# Reading a Minibinder Interface, Mutation by Mutation

The target is a bacterial reactive intermediate/imine deaminase, or possibly one domain of it.

Target sequence: MSFKKNIISTDKAPSAVGTYSQGVEFNGVFYFSGQIGIDPADGILKEGFVPQLDQIMKNIDGLLESQDLTRENIIKTTIFVTDLANFGEVNAAYEKYFTAPYPARSCVQAAALPKDAVVEIEVIAAKN

The binder is a 91-residue minibinder.

Starting sequence: GKRELRRKAREHEKLALKLIRMAMRGEKLPKEEFRKMYKLNKAVMKGLGISPEENRKYGILTYDDFQNAPPEVLRRQKKAVKKLVRKARAQ

Modelled complex:
């Protein structure tokens, strides 16, 4: 076997039904697909920025839990918003979600996100 | 039990076929009915012990993907539903 990656699949986050995985692990690093605010229990996108953001945090926790990881294992997050006016809400959610030491972070405004989402967060985690 | 699993599978099939027909006609899907179908799908898969890795075979698309799916994708969804129901009946 010349190259090996482990595919992450769990019912604790929205299912990967297309040509992608919920995440991939390689050499102790976990690359999770970007999360939008779809509730894995019903497959429906939450309405509004804060409800979508809250659901994203739950989906990230689901991905982490499926791999026996905690929020402390997150090393980088990338946040996509359709309107940077909501950056204050992102900061408020992060203050509740993380404790020091904090992961690296990028936040950018995108022209559009899948399924007309208004926020998406991509997470990279690692385990010793 | 087996009786409850088969009941949920029959409910799932009936509702999924209704929603697939609506989507093929371009009708807006009632979110409450979609939610019920989606939860039935997950319950039947759980009752069969189907792993998350097999969600591609038996899972329902998210609401927006289902609502906007071209006919070929909806036909695959229909086949996936029927496969799952057949598997539940074989229990």

The site is made of target loops. One stretch runs from Ser9 to Ser21, another runs from Ile38 to Glu47, and a third includes Lys115. The binder meets them with helix 2, helix 3 and the loop between the two.

Every structure and binding effect described here is inferred by computation, not observed in an experiment. Each design is made from the current lead and compared with it, beginning with the starting sequence.

## 1. Y38F+T62D

Binder Tyr38, in helix 2, rests against target Ala41, Asp42 and Gly43, while binder Thr62, in the loop, touches target Ile38. Introduce Y38F+T62D and what you get is a predicted improvement in binding. This design becomes the current lead.

Phe38 keeps the same partners without the hydroxyl. Asp62 still touches target Ile38, reaches Gly43 and forms a salt bridge with Lys115. The added contacts are a plausible source of the gain, but the two mutations cannot be credited separately.

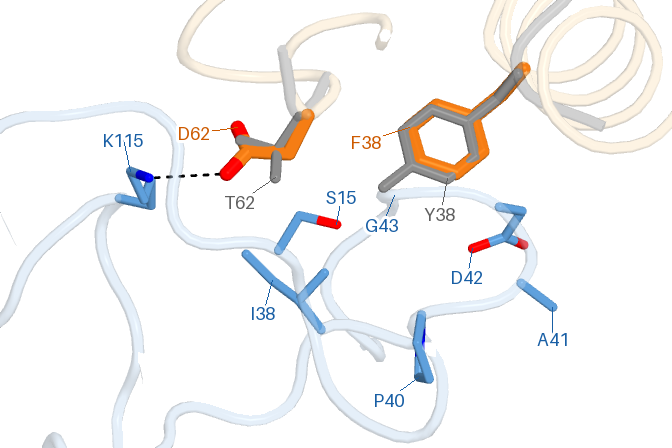
Y38F+T62D near target Ile38, Ala41, Asp42, Gly43 and Lys115, with old side chains gray, new ones orange and target residues blue. Dashes in these pictures mark polar contacts in a single prediction; the text goes by what most predictions agree on, which may be fewer bonds.

## 2. F38L

Binder Phe38 lies against target Ala41, Asp42 and Gly43. In the model, F38L renders the binder far less sticky toward the target, and the lead stays.

No reliable bound arrangement emerges. Leucine is hydrophobic too, so shape probably matters: a flat ring can cover an exposed stretch of backbone in a way that a branched side chain cannot.

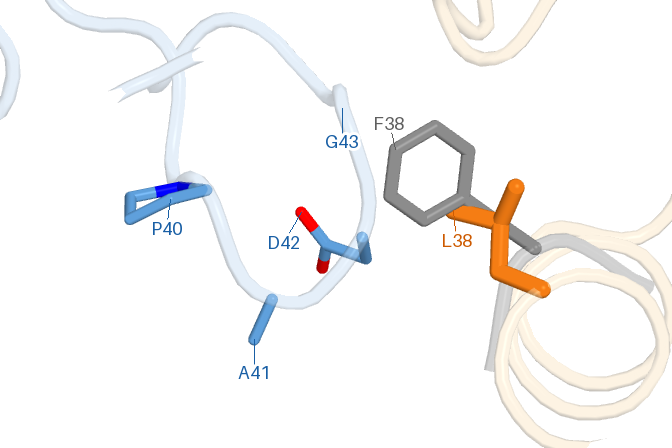
F38L beside target Pro40, Ala41, Asp42 and Gly43.

## 3. R35S+D64E

Binder Arg35, in helix 2, packs against target Asp42 and Ile44 and forms a salt bridge with the aspartate. Binder Asp64, in helix 3, touches target Lys115. The binder bearing R35S+D64E is predicted to engage the target about as tightly as the current lead does, and it is not carried forward.

Ser35 only grazes the arginine's partners, while Glu64 stays against Lys115. Either the salt bridge is dispensable here or the longer glutamate offsets its loss.

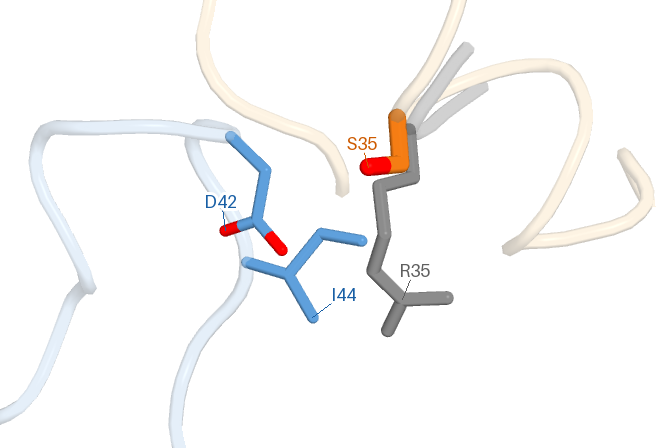
R35S beside target Asp42 and Ile44.

## 4. I60S

Ile60, in the binder's loop, has no persistent contact with the target. Introduced into the binder, I60S gives a computed affinity that is improved. It joins Y38F+T62D in the current lead.

Ser60 only brushes target Val17, too little to explain the gain. A small polar residue may help the loop settle into its bound shape.

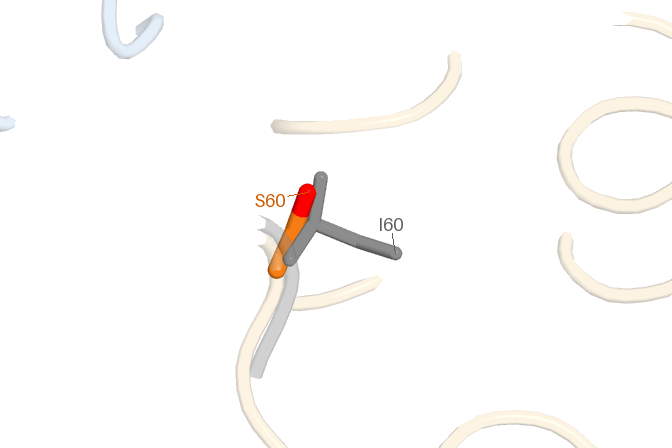
I60S, with no target residue close enough to be drawn.

## 5. R35M

Binder Arg35 again supplies packing against target Asp42 and Ile44, plus the salt bridge to Asp42. Predicted effect on affinity, R35M: strongly detrimental. The lead is unchanged.

Met35 touches both residues but has no charge to pair, and binder Lys31 loses its packing against target Ile44. Serine also lacked the charge, so the missing bridge is unlikely to be the whole explanation. A long nonpolar side chain may sit poorly against the aspartate.

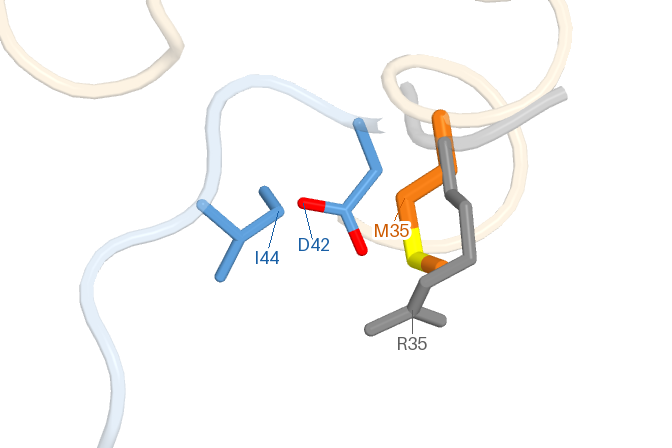
R35M beside target Asp42 and Ile44.

## 6. V81A

Binder Val81 sits in helix 4 and makes no lasting target contact. Introduce V81A and the prediction is essentially no shift in binding, so the lead keeps its valine.

Ala81 makes no lasting contact either. Alanine suits helices, and trimming a side chain away from the interface probably leaves the binding surface intact.

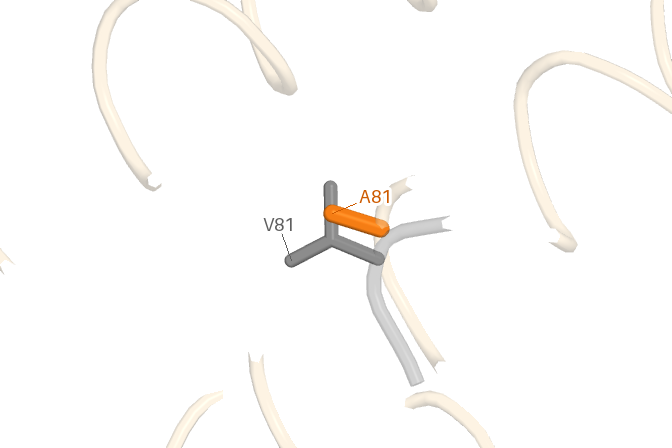
V81A, with no target residue near enough to appear.

## 7. R56E

Arg56, in the binder's loop, hydrogen-bonds to the backbone of target Gly18 and Tyr20. As modelled, R56E renders the binder hardly more or less sticky toward the target. The lead keeps Arg56.

Glu56 loses those bonds and just skims Gly18. Exposed backbone groups can bond to water instead, which may be why even a charge reversal costs so little.

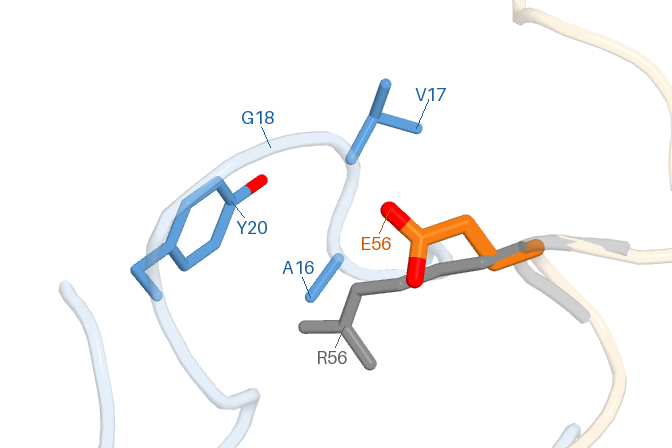
R56E near target Ala16, Val17, Gly18 and Tyr20.

## 8. P52T

Pro52, in the binder's loop, packs against target Ser9 and Thr10 and makes a backbone hydrogen bond to Ser9. The binder bearing P52T is expected to engage the target about as tightly as the current lead does, and does not replace it.

Thr52 hydrogen-bonds to Ser9 and touches Thr10 and Asp11, while binder Leu61 slips off target Val17. The loop seems to exchange one set of contacts for a comparable one.

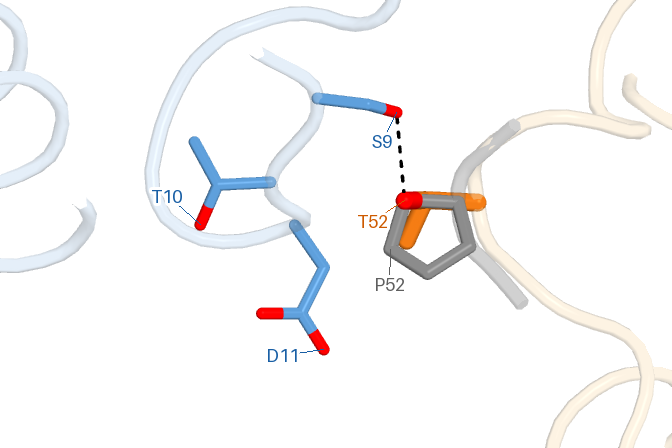
P52T beside target Ser9, Thr10 and Asp11.

## 9. F38M+K39D

Binder Phe38 covers target Ala41 through Gly43, and its helix neighbour Lys39 grazes Ala41 and Asp42. Introduced into the binder, F38M+K39D gives a predicted affinity that is severely compromised. Neither mutation is kept.

The model finds no convincing way to dock this design. It removes the ring, as F38L did, and also puts a negative charge near target Asp42. Either could be responsible.

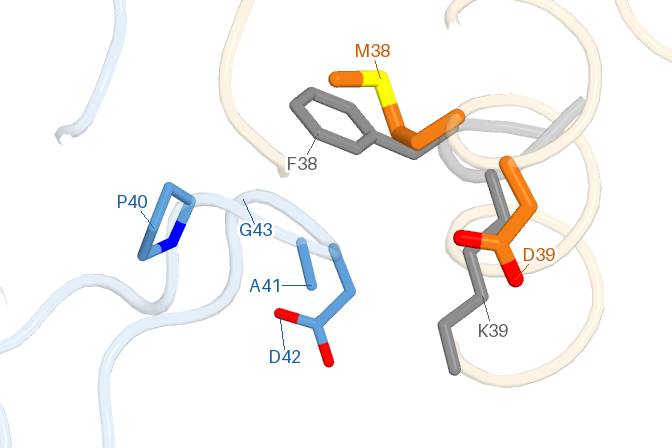
F38M+K39D near target Pro40, Ala41, Asp42 and Gly43.

## 10. K31H+F34Y

Binder Lys31 and Phe34, both in helix 2, pack against target Ile44, and the lysine also forms a salt bridge with target Glu47. Computed effect on affinity, K31H+F34Y: strongly detrimental. The lead stays.

Both new residues still touch Ile44, but the salt bridge is gone, as is binder Leu61's contact with target Val17. Histidine is shorter than lysine and mostly uncharged, while tyrosine brings a hydroxyl to a hydrophobic contact. Both may contribute.

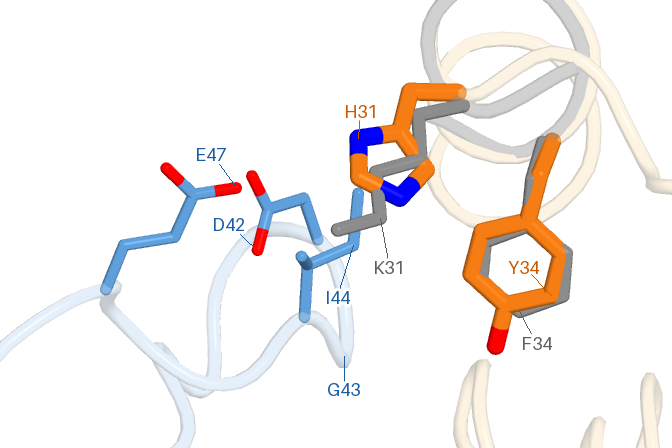
K31H+F34Y near target Asp42, Gly43, Ile44 and Glu47.

## 11. R35Q+K39D

Binder Arg35 pairs with target Asp42 and touches Ile44, while binder Lys39 lightly contacts Ala41 and Asp42. Introduce R35Q+K39D and what you get is a steep decline in predicted binding, so both are dropped.

No dependable complex is obtained. Two positive charges near target Asp42 give way to a neutral and a negative side chain, making repulsion a reasonable suspect. Neither mutation is tested alone.

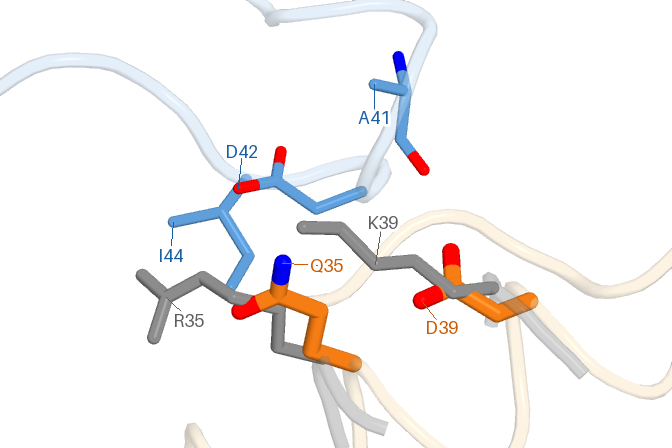
R35Q+K39D near target Ala41, Asp42 and Ile44.

## 12. K39L+D62T

Binder Lys39 sits at the edge of target Ala41 and Asp42. Binder Asp62 now packs against target Ile38, Gly43 and Lys115, forming a salt bridge with the lysine. In the prediction, K39L+D62T renders the binder much less sticky toward the target. The lead is retained.

Leu39 only grazes Ala41, Thr62 touches just Ile38, and binder Leu61 leaves target Val17. The reduced reach at position 62 could explain the drop, but so could the loss of Lys39.

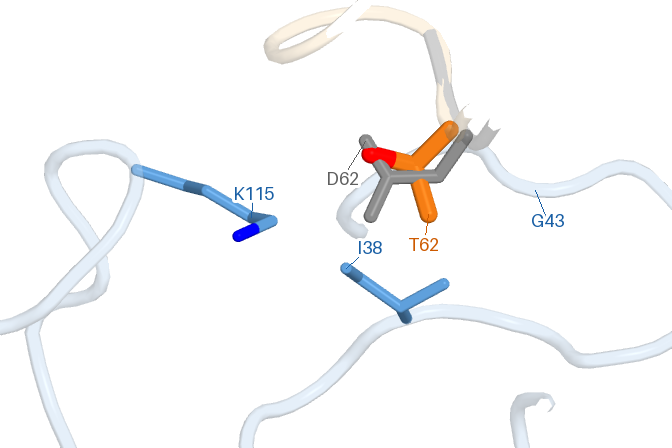
D62T near target Ile38, Gly43 and Lys115.

## 13. P52T+D65P

Binder Pro52 contacts target Ser9 and Thr10, and binder Asp65, in helix 3, forms a salt bridge with target Lys115. The binder bearing P52T+D65P is predicted to engage the target far less tightly than the current lead does, and is set aside.

Its placement on the target is uncertain. P52T alone was tolerated in this same lead, which points to D65P or to the combination. Proline removes the charge and may also distort the helix.

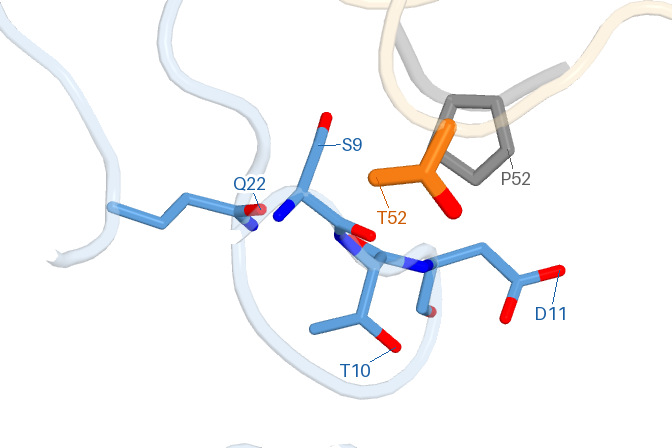
P52T near target Ser9, Thr10, Asp11 and Gln22, with the variant laid onto the earlier design's pose.

## 14. K31Y

Binder Lys31 lays its chain against target Ile44 and pairs its charge with Glu47. Introduced into the binder, K31Y gives a modelled affinity that is compromised. The lead keeps Lys31.

Tyr31 preserves the Ile44 contact but loses the salt bridge, and binder Leu61 again leaves target Val17. Together with design 10, this suggests that packing alone is not enough at position 31.

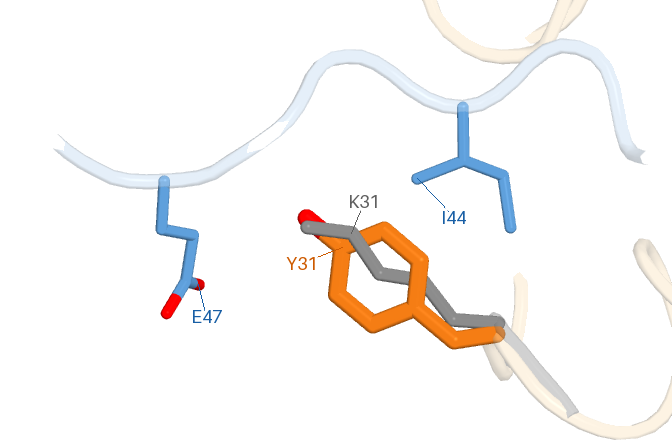
K31Y beside target Ile44 and Glu47.

## 15. N55Y+R56F

In the binder's loop, Asn55 touches and hydrogen-bonds to target Ser15, while Arg56 bonds to the backbone of target Gly18 and Tyr20. Effect on affinity, N55Y+R56F: little or none expected. The lead stays.

Tyr55 packs against target Asp11, Phe56 brushes Ala16, and binder Pro52 shifts its packing from target Ser9 to Asp11. As with R56E, the lost hydrogen bonds seem dispensable, although new packing may compensate.

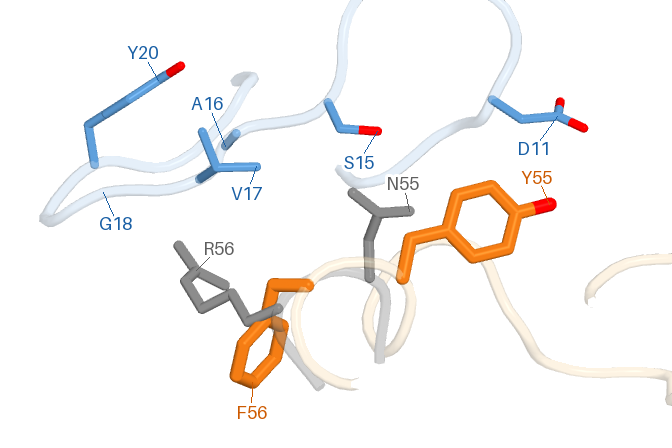
N55Y+R56F near target Asp11, Ser15, Ala16, Gly18 and Tyr20.

## 16. D62F

Binder Asp62 touches target Ile38, Gly43 and Lys115 and pairs with the lysine's charge. Introduce D62F and computed binding stays about where it was, so Asp62 is kept.

Phe62 holds all three packing partners and adds target Pro14 and Val17. The salt bridge disappears, along with binder Asn55's hydrogen bond to target Ser15 and binder Leu61's contact with Val17. Broader hydrophobic packing apparently balances these losses.

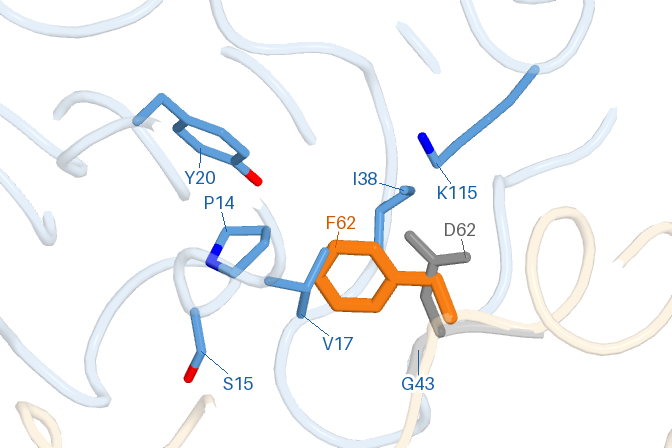
D62F among target Pro14, Val17, Ile38, Gly43 and Lys115.

## 17. R35W

Binder Arg35 lies along target Asp42 and Ile44, its charge matched to the aspartate. In the model, R35W renders the binder far less sticky toward the target. The lead is unchanged.

No trustworthy binding mode is found. The rigid indole may crowd the target loop while offering Asp42 no countercharge. This fits the poor showing of methionine and the apparent tolerance of small serine.

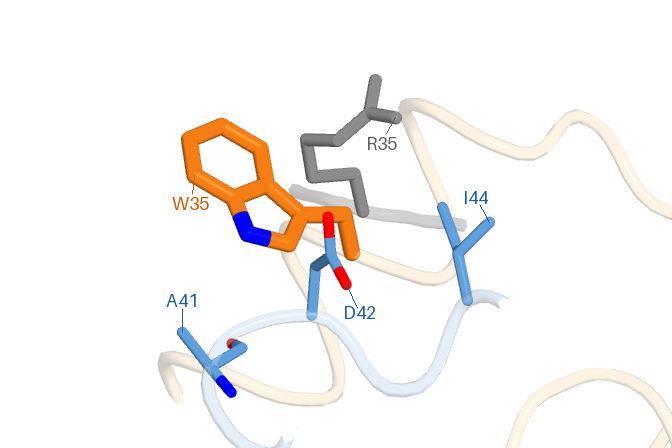
R35W near target Ala41, Asp42 and Ile44.

## 18. L61F

Leu61, in the binder's loop, packs against target Val17. The binder bearing L61F is predicted to engage the target less tightly than the current lead does, and is not kept.

Phe61 still touches Val17, but binder Asn55 stops packing against target Ser15, and binder Asp62 against Lys115. The larger ring may nudge its loop neighbours out of position.

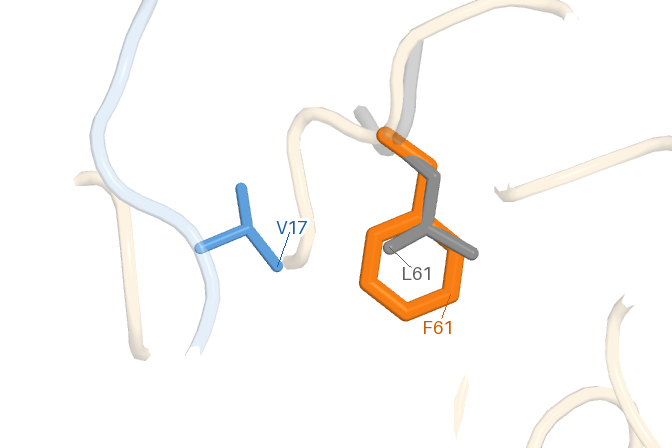
L61F beside target Val17.

## 19. D64F

Binder Asp64, in helix 3, touches target Lys115 without forming a salt bridge. Introduced into the binder, D64F gives a predicted affinity that is improved. This design becomes the current lead.

Phe64 packs against both Lys115 and Asp116 of the target, although binder Leu61 loses target Val17. A ring can lie along lysine's hydrocarbon chain, and the mutation also removes a negative charge near Asp116. Either effect could help.

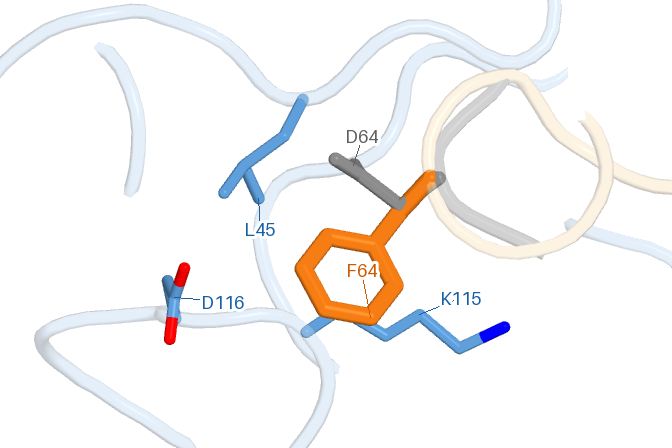
D64F near target Leu45, Lys115 and Asp116.

## What this target wants from a binder

The best design is design 19, carrying Y38F+I60S+T62D+D64F. Its interface is modelled with confidence, and its predicted binding is far better than that of the starting design.

Final sequence: GKRELRRKAREHEKLALKLIRMAMRGEKLPKEEFRKMFKLNKAVMKGLGISPEENRKYGSLDYFDFQNAPPEVLRRQKKAVKKLVRKARAQ

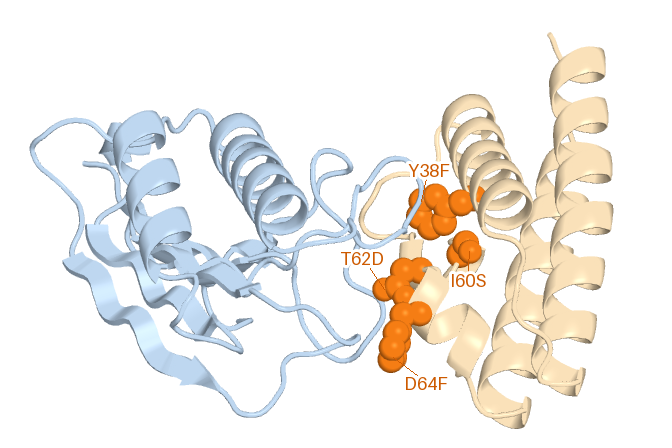
The whole final complex, with the target pale blue, the binder pale orange and side chains that differ from the start shown as orange spheres.

The predictions place the most demanding contacts between binder helix 2 and the target loop from Pro40 to Glu47. They favor an aromatic ring at binder position 38, lysine at 31 to pair with target Glu47, and arginine at 35 beside target Asp42, although serine is tolerated there in one double mutant. Binder Phe34 packs against target Ile44, while binder Lys42 and Tyr63 hydrogen-bond to the backbone of target Pro40 and Gly43, respectively. None of these three is varied alone.

Around target Lys115, the predictions favor a mixture of charge and packing: aspartate or phenylalanine at binder position 62, phenylalanine at 64, and a retained aspartate at 65. Serine is preferred to isoleucine at binder position 60, for reasons the contacts leave unclear. Binder positions 52, 55 and 56 appear more permissive.

The predictions argue against leucine at binder position 38, methionine or tryptophan at 35, tyrosine at 31, phenylalanine at 61 and probably proline at 65. Every design that replaces binder Lys39 also fares badly, but always alongside a second mutation, so keeping that lysine is a precaution.